# A helical minibinder against a KTSC domain protein

The target is a KTSC domain-containing protein from Phyllobacteriaceae. Its binding site spans strands bearing aromatic residues, a neighboring helix with basic side chains, and the surrounding loops.

Target sequence: MPSTSIRKFDYDRNNRVLLVWFVASGKHYEFSDVPPEIFTAFKSAFAKGRYFNEHIRNHFRHRLVGPASFKD

The binder is an 85-residue minibinder that lays its third helix across this site.

Starting sequence: SLRERRYIQRIGNDVESILAKIQAVARAGSPDRVAELRKYEAELESLEARLNALLATDSNNDFEIDAIIDDIEDDRDEISRLIAQ

Every structure here is predicted, and each binding outcome is computed from the modelled interface rather than measured. Each variant is built on the running best and compared with it. Residues are the binder's unless marked as the target's.

## The third helix and its neighbors

With tyrosine in place of Asp75, predicted binding is about unchanged. The aspartate, on helix 3, forms a salt bridge with target Arg50, whereas the tyrosine only grazes target Phe46 and Ala47. The pose shifts, bringing helix 1 against target Arg50 and Phe46 while Leu55 and Asp58 lose contacts. These changes may offset one another, and the starting design remains the running best.

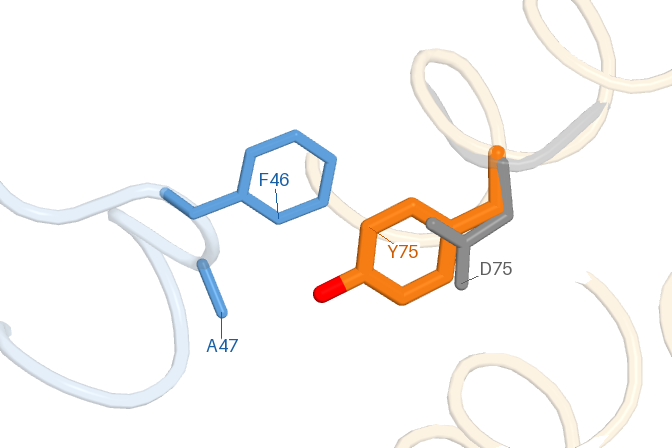
Tyrosine (orange) in place of Asp75 (gray) near target Phe46 and Ala47 (blue), with the old binder laid onto the new pose. In every panel, a dashed line is a polar contact in that particular model; the text goes by what most predictions agree on, which may be fewer bonds.

Leucine in place of Asn60, with glutamate in place of Ile69, is a predicted loss for binding. In the loop before helix 3, Asn60 hydrogen-bonds to target Ser69 and the backbone of target Lys71; leucine merely rests against target Lys71 and Asp72. Glu69 still meets target Ala24, but puts a charge beside its methyl group. Either mismatch could be responsible.

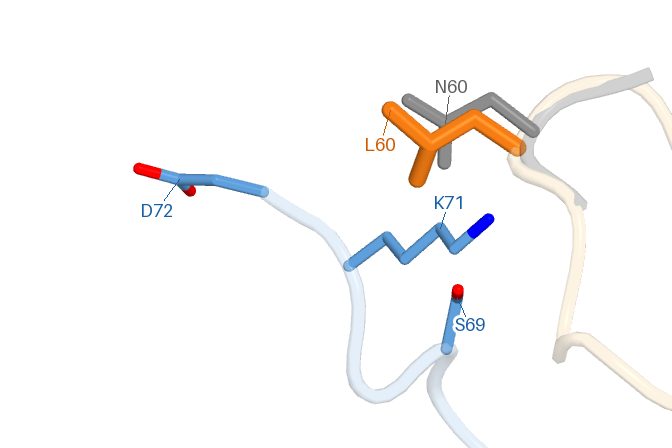
Leucine in place of Asn60, with target Ser69, Lys71 and Asp72.

For histidine in place of Leu19 and glycine in place of Ala67, the computed verdict is an improved binder. Leu19, on helix 1, has no steady partner, but histidine lies against target Arg50, and nearby Glu16 gains a salt bridge to that arginine. Gly67 keeps the backbone hydrogen bond to target Asn53 and gives up alanine's contact with target Arg57. Credit cannot be divided between the edits, and both are carried forward.

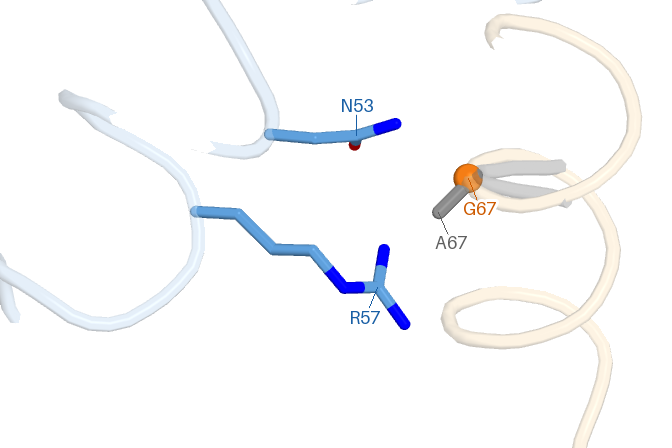
Glycine in place of Ala67, with target Asn53 and Arg57.

## The acidic face of the third helix

When threonine is introduced in place of Asp70, the complex is predicted to be tighter. Both side chains sit against target Ser5, Phe22 and Gly49, but the hydrogen bond moves from target Ser5 to target Asn53. A neutral residue is probably cheaper to bury beside an aromatic ring than a carboxylate, which must shed tightly held water. Thr70 joins the running best.

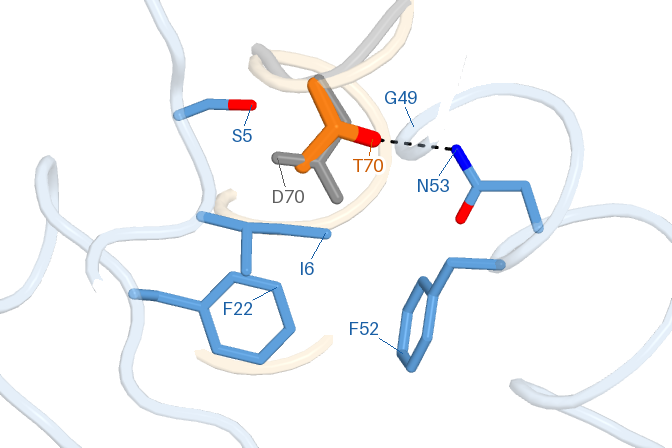
Threonine in place of Asp70, among target Ser5, Phe22, Gly49 and Asn53.

Asparagine in place of Asp77 is expected to be a wash. The aspartate makes no lasting contact and the amide just brushes target Ser3, so this position seems peripheral. Asp77 stays.

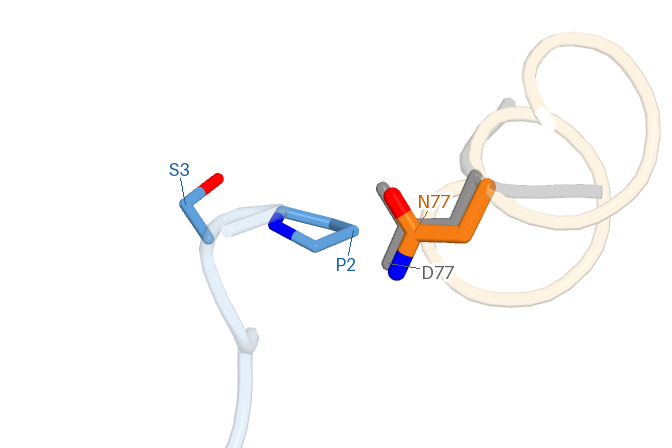
Asparagine in place of Asp77, near target Pro2 and Ser3.

Predicted binding with leucine in place of Asp66 is sharply reduced. The aspartate lies against target Phe22 and hydrogen-bonds to both the backbone and side chain of target Ser25. Leucine touches target Phe22, Ser25 and Tyr29 but can make neither bond, and Leu55 and Asp62 lose packing nearby. Hydrophobic contact apparently cannot replace this polar anchor.

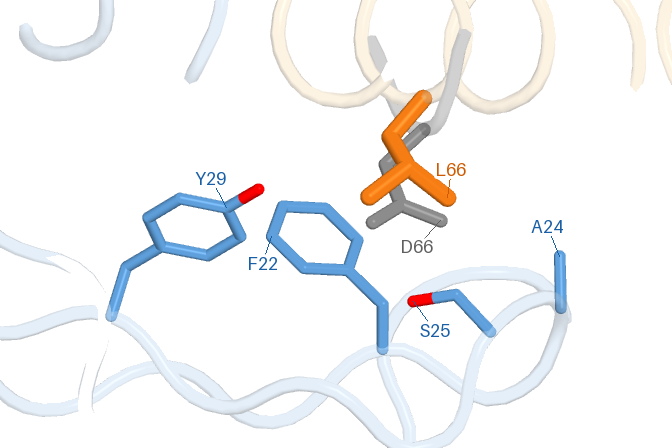
Leucine in place of Asp66, with target Phe22, Ala24, Ser25 and Tyr29.

## The binder's loop and the target's aromatic patch

Serine in place of Asn60 is binding-neutral in the model. In the running best, Asn60 only leans on target Lys71, and serine has no steady contact at all. That contact seems to count for little, and the edit is not kept.

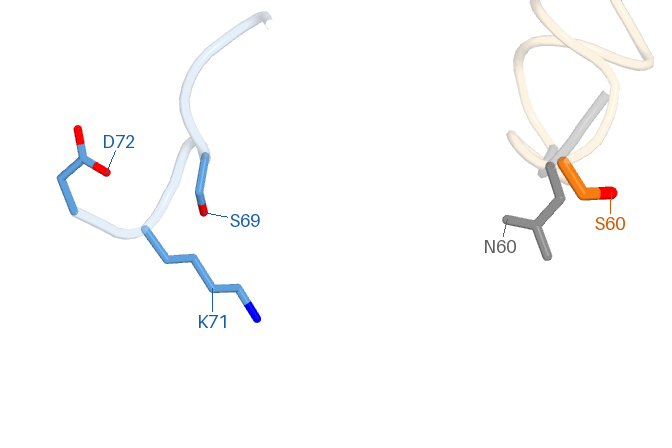
Serine in place of Asn60, near target Ser69, Lys71 and Asp72.

With tyrosine in place of Phe63 and glycine in place of Glu73, the prediction is an impaired binder. Phe63 nests among target Tyr29, Phe31, Phe52, Arg57 and His62. Tyrosine keeps these neighbors and hydrogen-bonds to the backbone of target Arg57, but the backbone bond to target Tyr29 goes. Gly73 largely loses touch with target Ser5, and Thr70 loses target Phe22 and Asn53. The added hydroxyl may reseat the helix, or glycine may loosen it; the pair leaves this open.

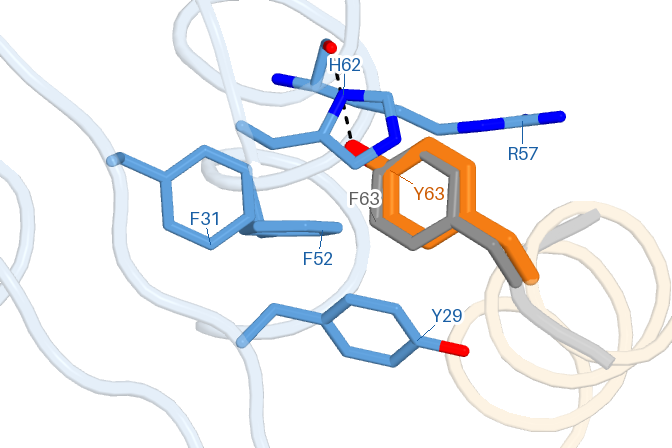
Tyrosine in place of Phe63, among target Tyr29, Phe31, Phe52, Arg57 and His62.

When glutamate is put in place of Asn60 and tryptophan in place of Asp74, the modelled complex is about as tight as before. Glu60 finds no steady partner. Asp74 hydrogen-bonds to the backbone of target Gly49 and Arg50, while tryptophan instead covers target Ala47 and Arg50. New packing, with new bonds from Thr70 and Glu73 to target Ser5, may balance the losses. Neither edit is kept.

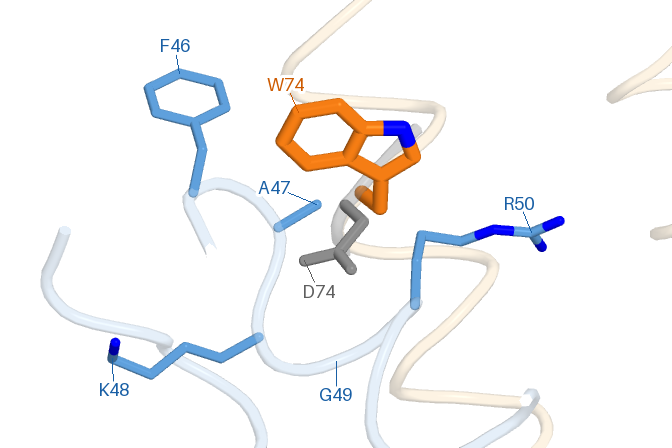
Tryptophan in place of Asp74, beside target Phe46 through Arg50.

Glutamate in place of Phe63 is expected to be a major setback. It still reaches target Tyr29, Arg57 and His62, even hydrogen-bonding to the histidine, but no longer meets target Phe31 or Phe52. The likely cost is trading a well-packed ring for a charge in a largely aromatic pocket.

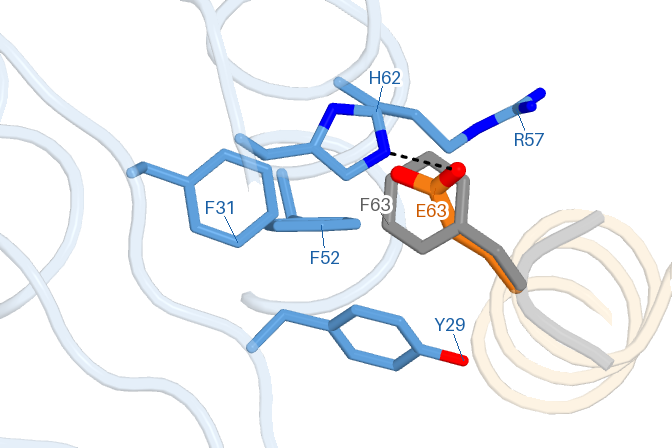
Glutamate in place of Phe63, with target Tyr29, Phe31, Phe52, Arg57 and His62.

## Around target Phe22 and Ser25

With glutamate in place of Asp66 and glutamine in place of Glu73, computed binding falls steeply. Glu66 keeps both hydrogen bonds to target Ser25, and position 73 moves from target Ser5 to target Thr4. However, Phe63 loses target Phe52, and Thr70 loses target Phe22 and Asn53. The extra methylene at 66 may push the helix out of position, although that edit is not tested alone.

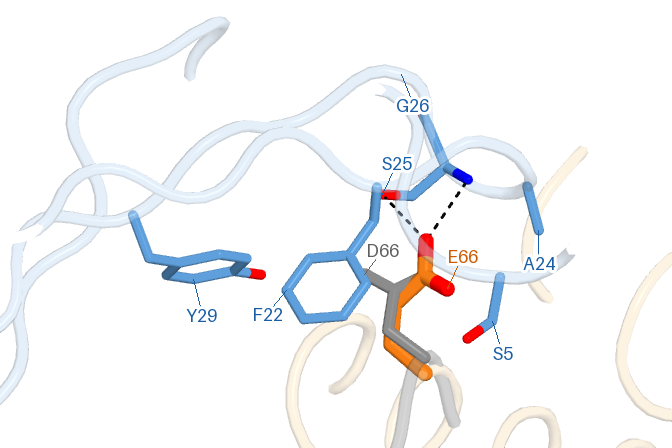
Glutamate in place of Asp66, with target Phe22, Ala24, Ser25 and Tyr29.

Tyrosine in place of Phe63, combined with alanine in place of Asp66, is a large predicted loss. Tyrosine occupies the aromatic pocket as before, while alanine retains target Phe22 but forfeits both bonds to target Ser25. The drop exceeds that of the earlier tyrosine variant, which points toward position 66 without isolating it.

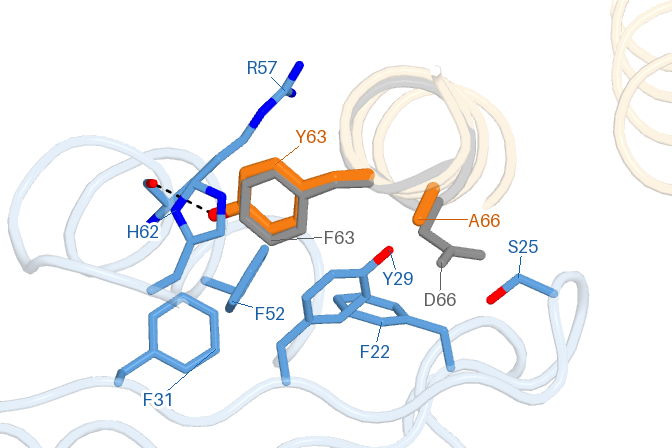
Tyrosine in place of Phe63 and alanine in place of Asp66, with target Phe22, Ser25, Tyr29, Phe52 and Arg57.

For alanine in place of Thr70, the modelled verdict is a better binder. Threonine touches target Ser5, Phe22 and Gly49 and bonds to target Asn53; alanine keeps only the glycine contact. The contacts alone do not explain the gain. Alanine favors helices more than threonine or aspartate does, and its small size may suit a close approach. Ala70 is carried forward.

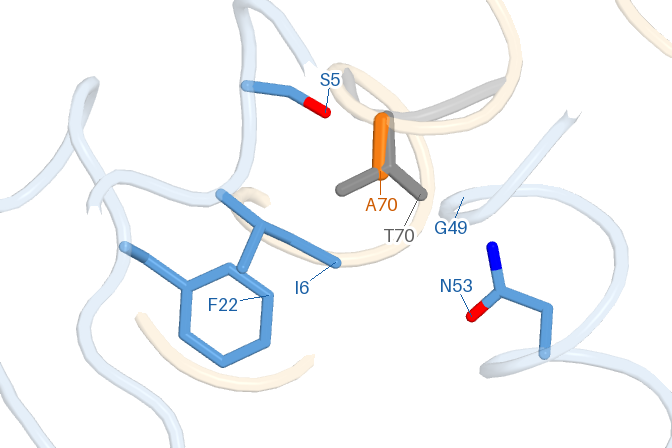
Alanine in place of Thr70, with target Ser5, Phe22, Gly49 and Asn53.

## From the target's loops to its helix

When glutamine is introduced in place of both Asp58 and Gly67, the complex is predicted to be much weaker. Asp58, in the loop, forms a salt bridge with target Lys27 and holds target Ser69 and Phe70, and Gln58 keeps none of this. Gln67 adds contacts with target Phe52, Asn53 and Arg57, but Phe63 loses its backbone bond to target Tyr29. The released loop, crowding at 67, or both could account for the drop.

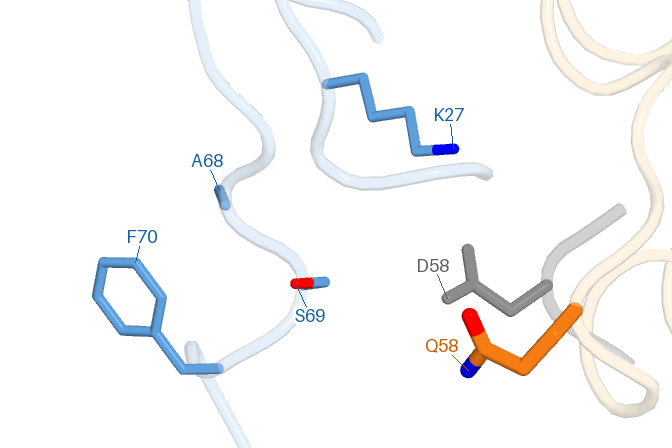
Glutamine in place of Asp58, with target Lys27, Ser69 and Phe70.

Valine in place of Asp74 is likely a wash, according to the prediction. Valine touches target Arg50 but cannot bond to the backbone there, and Glu16 and His19 lose their hold on that arginine. Glu73 gains bonds to the backbone of target Thr4 and Ser5, perhaps compensating. Asp74 stays.

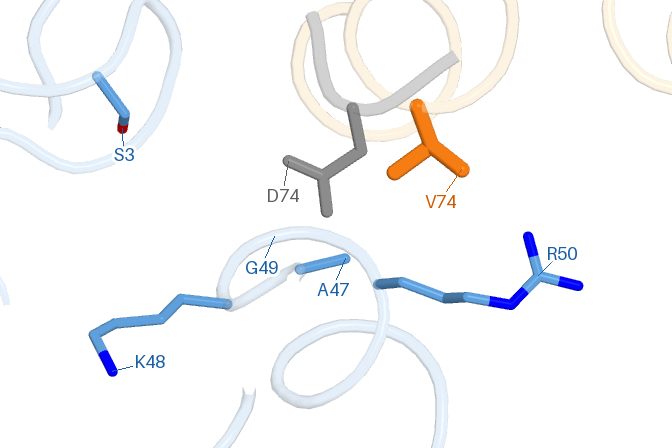
Valine in place of Asp74, near target Ala47, Gly49 and Arg50.

Predicted binding with methionine in place of Asp66 is greatly reduced. The binder cannot be placed reliably, so there are no new contacts to interpret. Methionine cannot reproduce aspartate's paired bonds to target Ser25, and the result agrees with the other variants at this position.

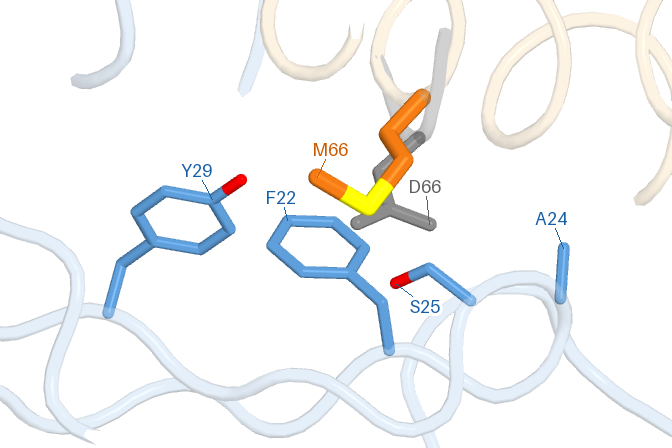
Methionine in place of Asp66, with target Phe22, Ala24, Ser25 and Tyr29.

Alanine in place of Gly67, with leucine in place of Asp71, is a computed gain for binding. Ala67 restores the original contact with target Arg57 and keeps the backbone bond to target Asn53. Asp71 forms a salt bridge with target Arg50 and a hydrogen bond with target Asn53; leucine simply packs against both. Better packing or a steadier helix may outweigh those polar bonds, though neither edit is isolated. Both enter the running best.

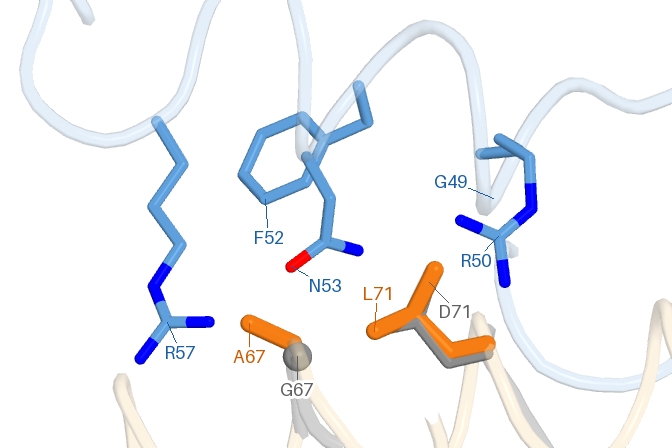
Leucine in place of Asp71 and alanine in place of Gly67, with target Arg50, Asn53 and Arg57.

For glutamine in place of Glu73 and asparagine in place of Asp74, the predicted verdict is an equivalent binder. Gln73 still bonds to target Thr4 and touches target Ser5, and Asn74 keeps the bonds to the backbone of target Gly49 and Arg50. These contacts appear not to need a charge, and the running best stands.

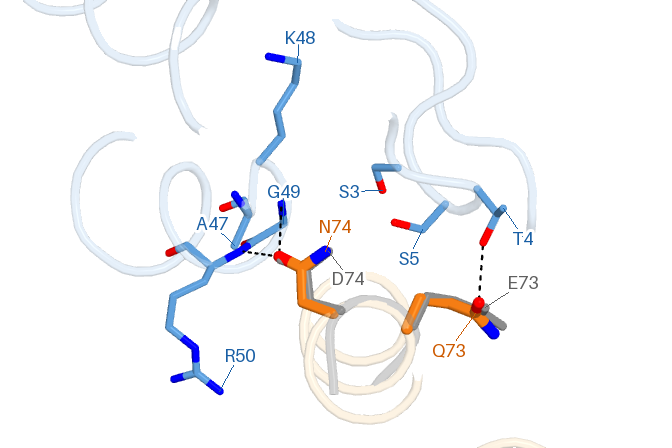
Asparagine in place of Asp74 and glutamine in place of Glu73, with target Thr4, Ser5, Gly49 and Arg50.

## The interface as a whole

The best design overall differs from the start by His19, Ala70 and Leu71, with position 67 back at alanine. It is predicted to bind far better than the start, and its interface is modelled with confidence.

Final sequence: SLRERRYIQRIGNDVESIHAKIQAVARAGSPDRVAELRKYEAELESLEARLNALLATDSNNDFEIDAIIALIEDDRDEISRLIAQ

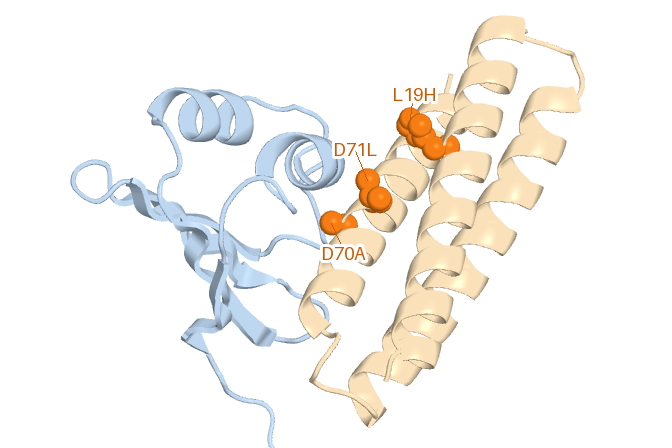
The final complex, with the target pale blue, the binder pale orange and the side chains that differ from the start as orange spheres.

The predictions favor a helix with two anchors: phenylalanine at 63 in the target's aromatic pocket, and aspartate at 66 bonded to target Ser25. They disfavor glutamate at 63, and both variants with tyrosine there fare worse, though each carries a second edit. Every variant replacing Asp66 fares far worse, even the one that keeps its charge.

Further along the helix, they favor small, uncharged alanine at 70 and, as a pair, alanine at 67 with leucine at 71. Glycine at 67 is also tolerated, whereas glutamine there combined with the loss of Asp58 is best avoided. Glu16, His19 and Asp75 surround target Arg50 in the final model, although individual contacts to that arginine seem exchangeable. Positions 60, 74, 75 and 77 each accept a substitution with little predicted change, so a designer has more freedom at these edges than at the anchors.